The target is a DUF4440 domain-containing protein from leotiomyceta.

Target sequence: MTSIIQNSSPVDVVKAFIACVRTKDVEHMRKMMHPKATACLIRENEPHFKPLAEAIDPLAKAEQELVEVSWDEVEHIDGEYATVWATWSMHWDGELHQLGSSSYSCWKSPLSGWIILTMSDVARPPNDTVRV

Starting nanobody, numbered sequentially along the chain: EVQLVESGGGVVQPGGSLRLSCAASGSTSNVGLMAWYRQAPGKQRELVALIVKGEGPLSADSVKGRFTISRVNAKDTVYLQMNSLRPEDTALYYCYMFQMKGGKVKRYWGQGTLVTVSS

Backbone model:
Amino acid sequence: MTSIIQNSSPVDVVKAFIACVRTKDVEHMRKMMHPKATACLIRENEPHFKPLAEAIDPLAKAEQELVEVSWDEVEHIDGEYATVWATWSMHWDGELHQLGSSSYSCWKSPLSGWIILTMSDVARPPNDTVRV
Amino acid sequence: EVQLVESGGGVVQPGGSLRLSCAASGSTSNVGLMAWYRQAPGKQRELVALIVKGEGPLSADSVKGRFTISRVNAKDTVYLQMNSLRPEDTALYYCYMFQMKGGKVKRYWGQGTLVTVSS
Repeated sequence: MTSIIQNSSPVDVVKAFIACVRTKDVEHMRKMMHPKATACLIRENEPHFKPLAEAIDPLAKAEQELVEVSWDEVEHIDGEYATVWATWSMHWDGELHQLGSSSYSCWKSPLSGWIILTMSDVARPPNDTVRV
Repeated sequence: EVQLVESGGGVVQPGGSLRLSCAASGSTSNVGLMAWYRQAPGKQRELVALIVKGEGPLSADSVKGRFTISRVNAKDTVYLQMNSLRPEDTALYYCYMFQMKGGKVKRYWGQGTLVTVSS
């Protein structure tokens, strides 16, 4: 019997994953990703590679209120594989702290439905004009 | 261009209630976040409550259980219901809107509405 949760689209999974930043629910985030999921974070014009679990685990202990907002999501699906692109922002304690873009790759697990395999993003300081 | 106008501030006794309103006008598409902030004299502005597009409301720990942000349908109006008011809630309350379009973001602030809690 297929669960209604297992019918979520790749973009729905990514949006749910992002929403967990606010609640700091890293346990739920781990259920939406492969245990070996990886991240590549571009900061100050340098790529940084790490397991995705390592990137999210500190959220549980963060003292700041963290709010990530995403928009302009684009989803492409080829069978059991998908990508999701999004533009995003992060507010810390009510102040806009970062802007960026992200790319997620996802896999349709036979047991779990869509889960995240990789995430990469770029982040930059806020300004009124985004560099092209 | 967006304009935000707050209303509903005033003087109230401790334990009382107020409801603040924030009306947005202008080009109000693509709103990602709306929020209420407050600033008491000589203090830093602090987040009171927020609502993110597609998510439920969130109140800051200092007011959790007492203040609730809400939005009426798909309107460009948000409210702050303030219950069990305390003297430390005295502040100028600001509405905030975070708007996104493509690679550009805009931040809008209202002029504020004063809330005074005193006996």

Every structure and binding outcome here is a computed prediction, and nothing has been measured.

Is editing the binder's Leu50 to Phe and Tyr96 to Trp bad news for binding? Yes, the prediction is very bad news. Originally, Leu50 in CDR2 rests against the target's Val67, and Tyr96 in CDR3 hydrogen-bonds to its His91. With both enlarged, the binder has no reliable placement. Crowding or the loss of the tyrosine hydroxyl could be responsible.

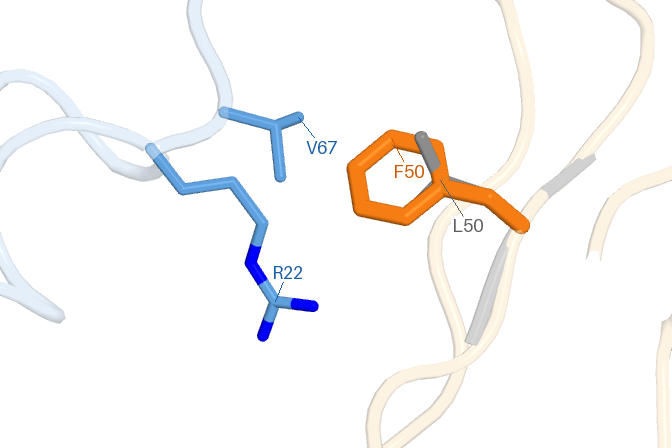
Leu50 to Phe is laid onto the earlier pose, with the old side chain gray, the new one orange, and the target's Arg22 and Val67 blue. These views use one predicted model apiece and draw its polar contacts as dashes; only those that persist from model to model count as bonds in the text.

Assuming the Met100 to Phe variant were built, would it beat the running best, still the starting design? Probably not; it is predicted to fall short. Met100 in CDR3 lies against the target's Trp71, and with Phe there the binding arrangement becomes uncertain. A flexible chain may fit beside Trp71 where a rigid ring cannot.

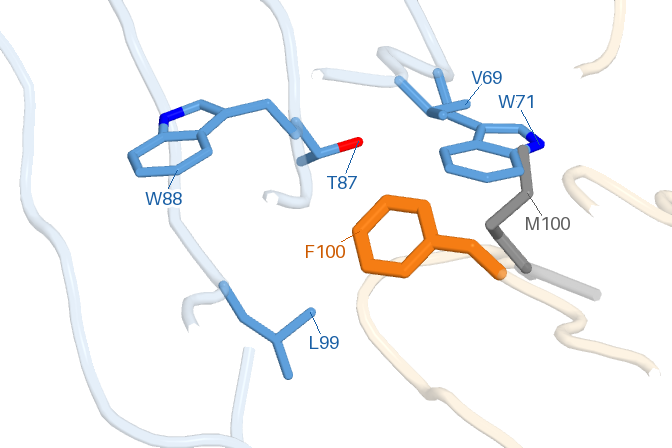
Met100 to Phe is shown with the target's Val69, Trp71, Thr87, Trp88 and Leu99.

After Glu55 to Asp and Phe98 to Ser, how well does this binder bind? Far less well than before, the prediction says. Glu55 in CDR2 touches the target's Ala19 and forms a salt bridge with its Arg22, while Phe98 in CDR3 nestles among its Trp71, Ser89, His91 and Leu96. The variant finds no convincing fit. Losing that ring is a plausible cause, though the shorter acid may also struggle to reach Arg22.

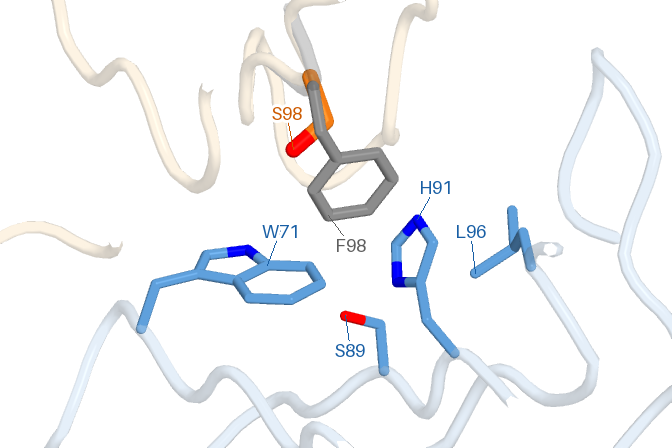
Phe98 to Ser is laid onto the earlier pose, among the target's Trp71, Ser89, His91 and Leu96.

Is the interaction likely to be reinforced by Gly103 to Arg? Yes, it is predicted to be, and the edit joins the running best. This CDR3 glycine only grazes the target's Val130, whereas arginine sits near the target's Arg124. Two positive charges should repel, so the contacts do not explain the gain.

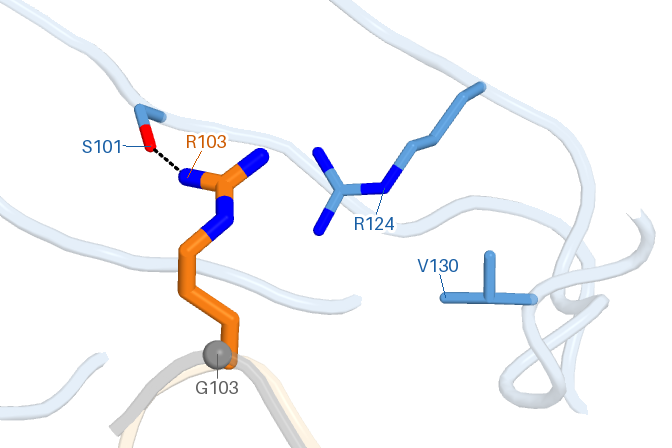
Gly103 to Arg is shown with the target's Ser101, Arg124 and Val130.

Are Tyr96 to Gln and Arg103 to Asp bad news for binding? Yes, predicted binding falls steeply. An acid might seem a natural partner for the target's Arg124, but no dependable pose emerges. The binder also gives up the tyrosine that both presses on the target's His91 and hydrogen-bonds to it, which may outweigh any relief from repulsion.

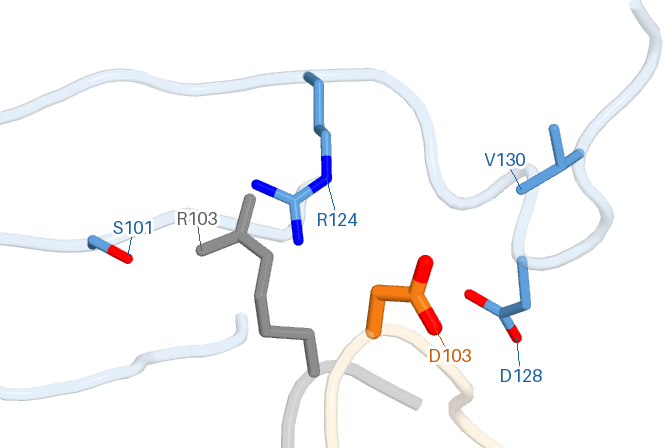
Arg103 to Asp is laid onto the earlier pose, near the target's Ser101, Arg124, Asp128 and Val130.

Would a Gly102 to Asp variant beat the running best? Probably not; its modelled binding is weaker. Gly102 in CDR3 makes a backbone hydrogen bond to the target's Trp71, while aspartate keeps no lasting contact. The binder shifts, so that its Phe98 meets Trp71 and its Val105 leaves it. Glycine may permit a loop shape that aspartate resists.

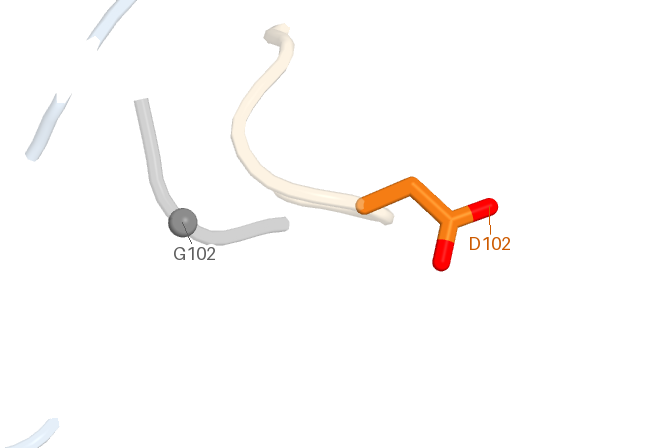
Gly102 to Asp is shown with the old binder laid onto the new pose and no target residue near enough to draw.

How well does the binder do after Met34 to Glu and Arg103 to Gly? It is expected to bind less well than before. Position 34 in CDR1 has no consistent target contact in either form, and the restored glycine just brushes the target's Thr129 and Val130. Undoing the earlier gain could account for the drop, though Glu34 might also unsettle the nanobody's fold.

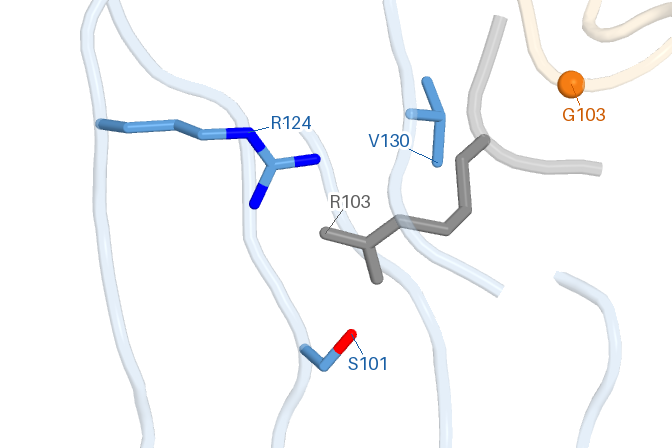
Arg103 to Gly is shown with the target's Ser101, Arg124 and Val130.

Are Phe98 to Leu and Arg107 to Ala likely to reinforce the interaction? No, they are predicted to undermine it. Phe98 sits against the target's Ser89, His91 and Leu96, but leucine only skims Ser89 and Leu96. Arg107 in CDR3 also leans on Leu96, a contact alanine does not keep. As the pose shifts, the binder's Arg103 gains a backbone hydrogen bond to the target's Arg124, and its Leu58 leaves the target's Arg22. Both edits thin the packing around Leu96, which probably costs the design.

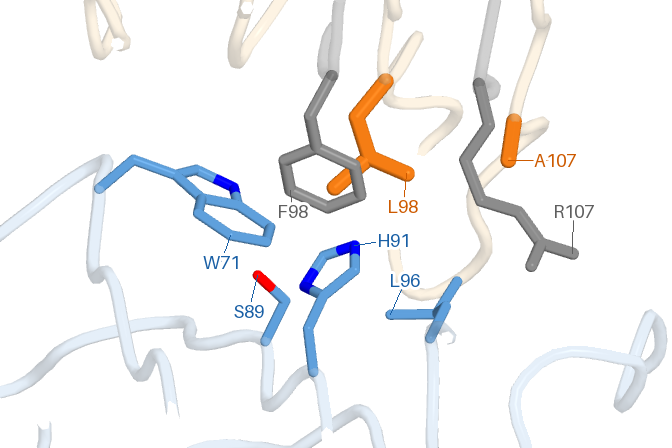
Phe98 to Leu and Arg107 to Ala are shown with the target's Trp71, Ser89, His91 and Leu96.

Do Leu33 to Arg and Val52 to Asp spell bad news for binding? Yes, according to the prediction. Leu33 in CDR1 and Val52 in CDR2 cover the target's Val67 and Val69, respectively. The variant docks differently: Arg33 hydrogen-bonds to the backbone of the target's Glu44 and Asn45 and also engages its Glu46, while Asp52 lies against that same negative Glu46. Charged side chains probably make poor partners for the two hydrophobic valines.

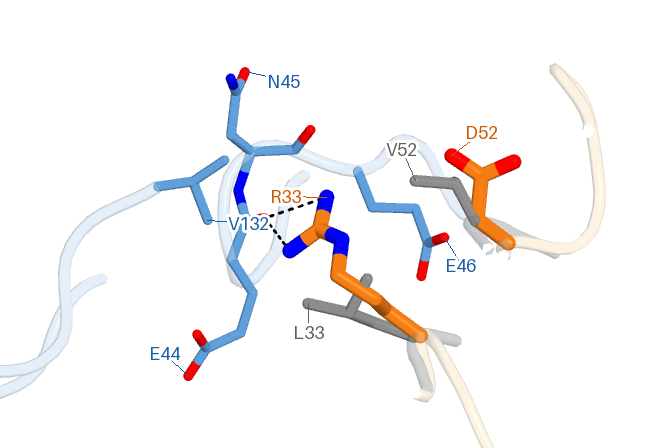
Leu33 to Arg and Val52 to Asp are shown by the target's Glu44, Asn45, Glu46 and Val132, with the old binder laid onto the new pose.

If a variant with Leu58 to Asp and Arg107 to Thr were built, would it outbind the running best? Most likely yes, by the prediction, and both edits carry forward alongside Arg103. Leu58 in CDR2 simply rests on the target's Arg22, whereas aspartate keeps that contact and adds a salt bridge. Thr107 still reaches the target's Leu96. The binder's Phe98 also picks up the target's Val69 and Trp71, as its Val52 eases off Val69. The new charge pair is an appealing explanation, though this round does not isolate it.

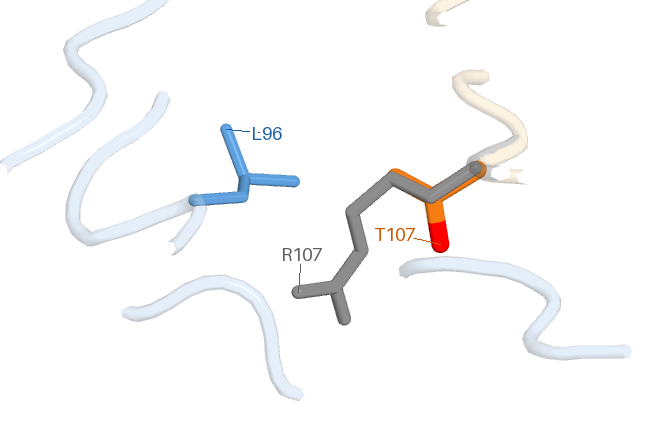
Arg107 to Thr is shown beside the target's Leu96.

After Leu50 to Phe and Tyr108 to Gly, how well does the binder bind? Less well than before, in the model. Phe50 touches the target's Arg22 and Val67 just as leucine does, and position 108 in CDR3 has no stable contact either way. The binder's Tyr37 gains a hydrogen bond to the backbone of the target's Gly94, while Phe98 loses the target's Val69. These small exchanges do not clearly explain the decline.

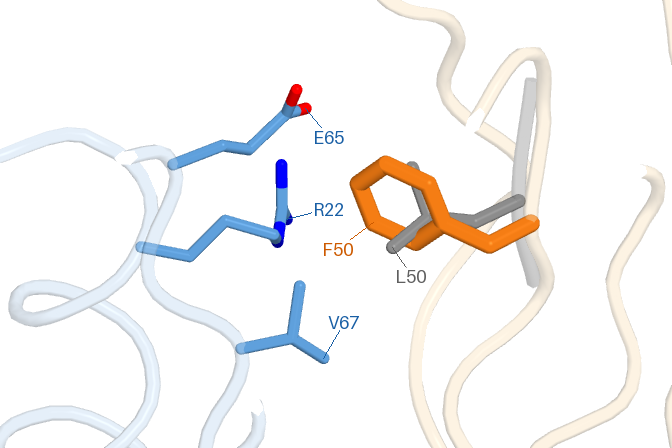
Leu50 to Phe is shown with the target's Arg22, Glu65 and Val67.

Is Asp58 to Tyr likely to strengthen the interaction? No, it is expected to weaken it. Tyrosine still lies against the target's Arg22 but cannot form the salt bridge. Because this edit comes alone, it is good evidence that the negative charge matters here.

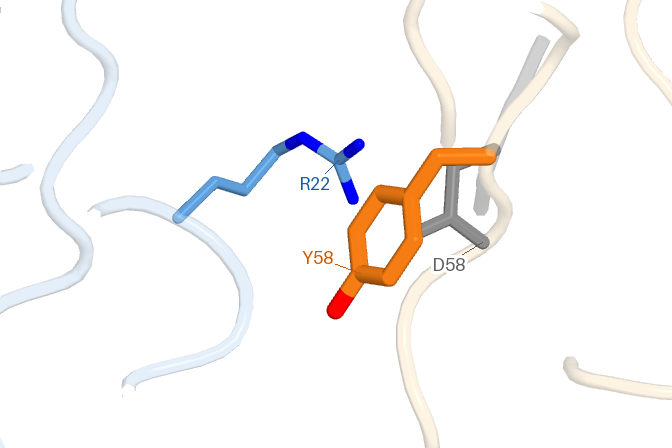
Asp58 to Tyr is shown beside the target's Arg22.

Would Leu50 to Trp with Tyr96 to Gln be bad news? Yes, computed binding is far worse. Leu50 fits against the target's Arg22 and Val67, and Tyr96 holds its His91, but the variant cannot be placed with confidence. All three rounds that replace Tyr96 share this result, which suggests it is an anchor, although it never changes alone.

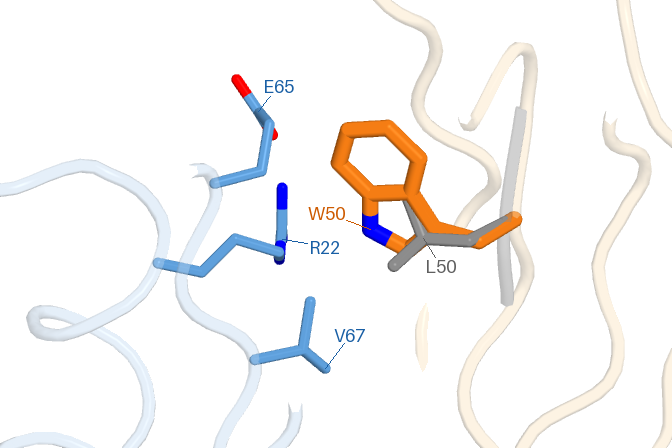
Leu50 to Trp is laid onto the earlier pose, by the target's Arg22, Glu65 and Val67.

Would a variant with Val52 to Ile and Arg103 to Leu beat the running best? Probably not; they are predicted to be about even, so neither edit is kept. Isoleucine firms up valine's glancing contacts with the target's Val67 and Val69. Leu103 removes the like-charge pairing and only grazes the target's Thr87, Ser101 and Arg124. The edits may offset each other, or position 103 may benefit from a sizeable side chain more than from a positive charge.

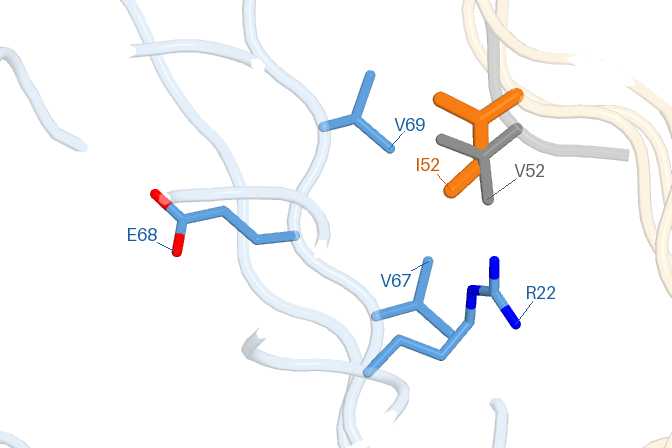
Val52 to Ile is shown with the target's Arg22, Val67, Glu68 and Val69.

After Gly32 to Pro and Lys106 to Ser, how well does the binder bind? Better than before, the prediction says, and both edits are kept. Gly32 in CDR1 hardly reaches the target's Val69, whereas proline sets its ring against the target's Trp71. Position 106 in CDR3 makes no regular contact in either form. The pose shifts: the binder's Leu47 gains a backbone hydrogen bond to the target's Glu65, Val52 regains Val69, and Lys53 forms a salt bridge with the target's Asp72. In exchange, the binder's Leu33 leaves the target's His91, and Leu50's packing and Glu55's salt bridge with the target's Arg22 disappear. Proline may help by adding packing and stiffening the loop, but Ser106 could contribute too.

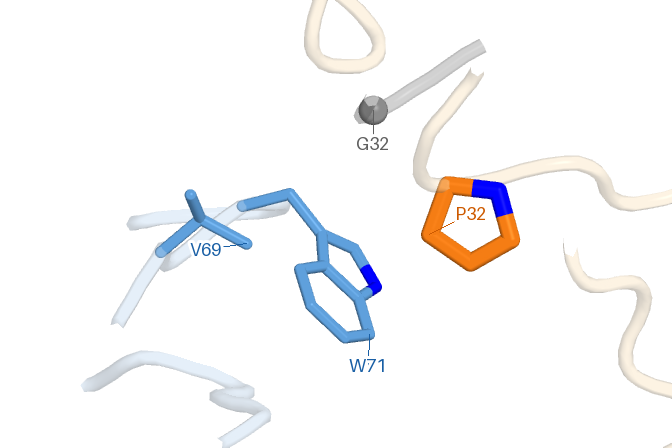
Gly32 to Pro is shown with the target's Val69 and Trp71.

Is the interaction likely to be reinforced by Lys53 to His and Val105 to Tyr? No, the modelled interaction is undermined. Lys53 in CDR2 lies along the target's Trp71 and pairs with its Asp72, while histidine merely brushes its Lys15 and Ser70. In CDR3, Tyr105 keeps the target's Leu96 but trades Leu99 for Pro126 and Val130. Contacts elsewhere come and go, with the binder's Leu33 returning to His91 and its Thr107 leaving Leu96. The lost salt bridge is a plausible cost, as is the bulkier side chain at 105.

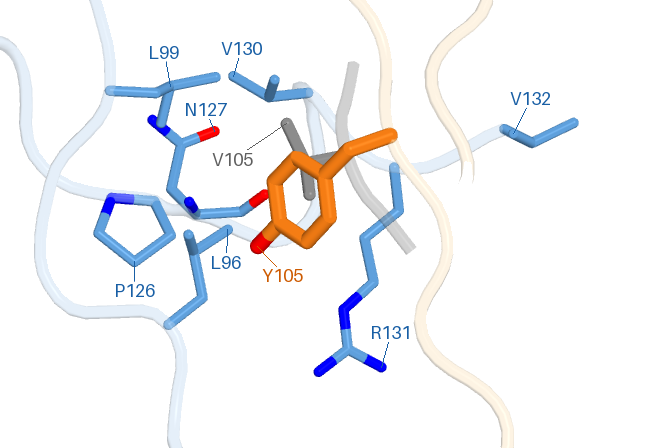
Val105 to Tyr is shown among target residues including Leu96, Leu99, Pro126 and Val130.

The best design overall carries Gly32 to Pro, Leu58 to Asp, Gly103 to Arg, Lys106 to Ser and Arg107 to Thr. It is predicted to bind far better than the starting nanobody, with a confidently modelled interface.

Final sequence: EVQLVESGGGVVQPGGSLRLSCAASGSTSNVPLMAWYRQAPGKQRELVALIVKGEGPDSADSVKGRFTISRVNAKDTVYLQMNSLRPEDTALYYCYMFQMKGRKVSTYWGQGTLVTVSS

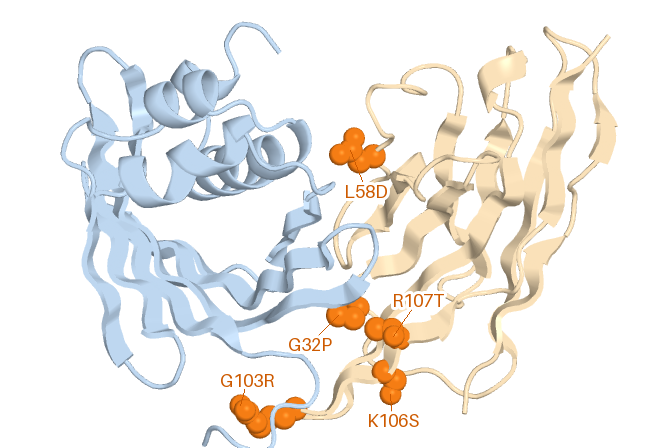
The final complex is shown with the target pale blue, the binder pale orange, and side chains that differ from the start as orange spheres.

The predictions favor a binder whose CDR3 covers the target's strand surface around Trp71, His91, Leu96 and Leu99. That means Tyr96 to pack and hydrogen-bond with His91, an aromatic Phe98, a flexible Met100, and compact side chains such as Val105 and Thr107 that still reach Leu96. Glycine is preferred at 102, while arginine beats glycine at 103 for reasons the contacts leave open. From the other loops, Pro32 and a hydrophobic residue at 52 extend the cover over the target's Trp71 and Val69.

Around that core, the favored design pairs opposite charges: the binder's Asp58, Lys53 and Glu55 meet the target's Arg22, Asp72 and Lys15, respectively, with the clearest evidence for Asp58. Single edits argue against Phe at 100, Asp at 102 and Tyr at 58. Paired edits, where blame is less certain, argue against replacing Tyr96 or Lys53, shrinking Phe98, putting aromatic bulk at 50 or 105, and placing charges at 33 and 52.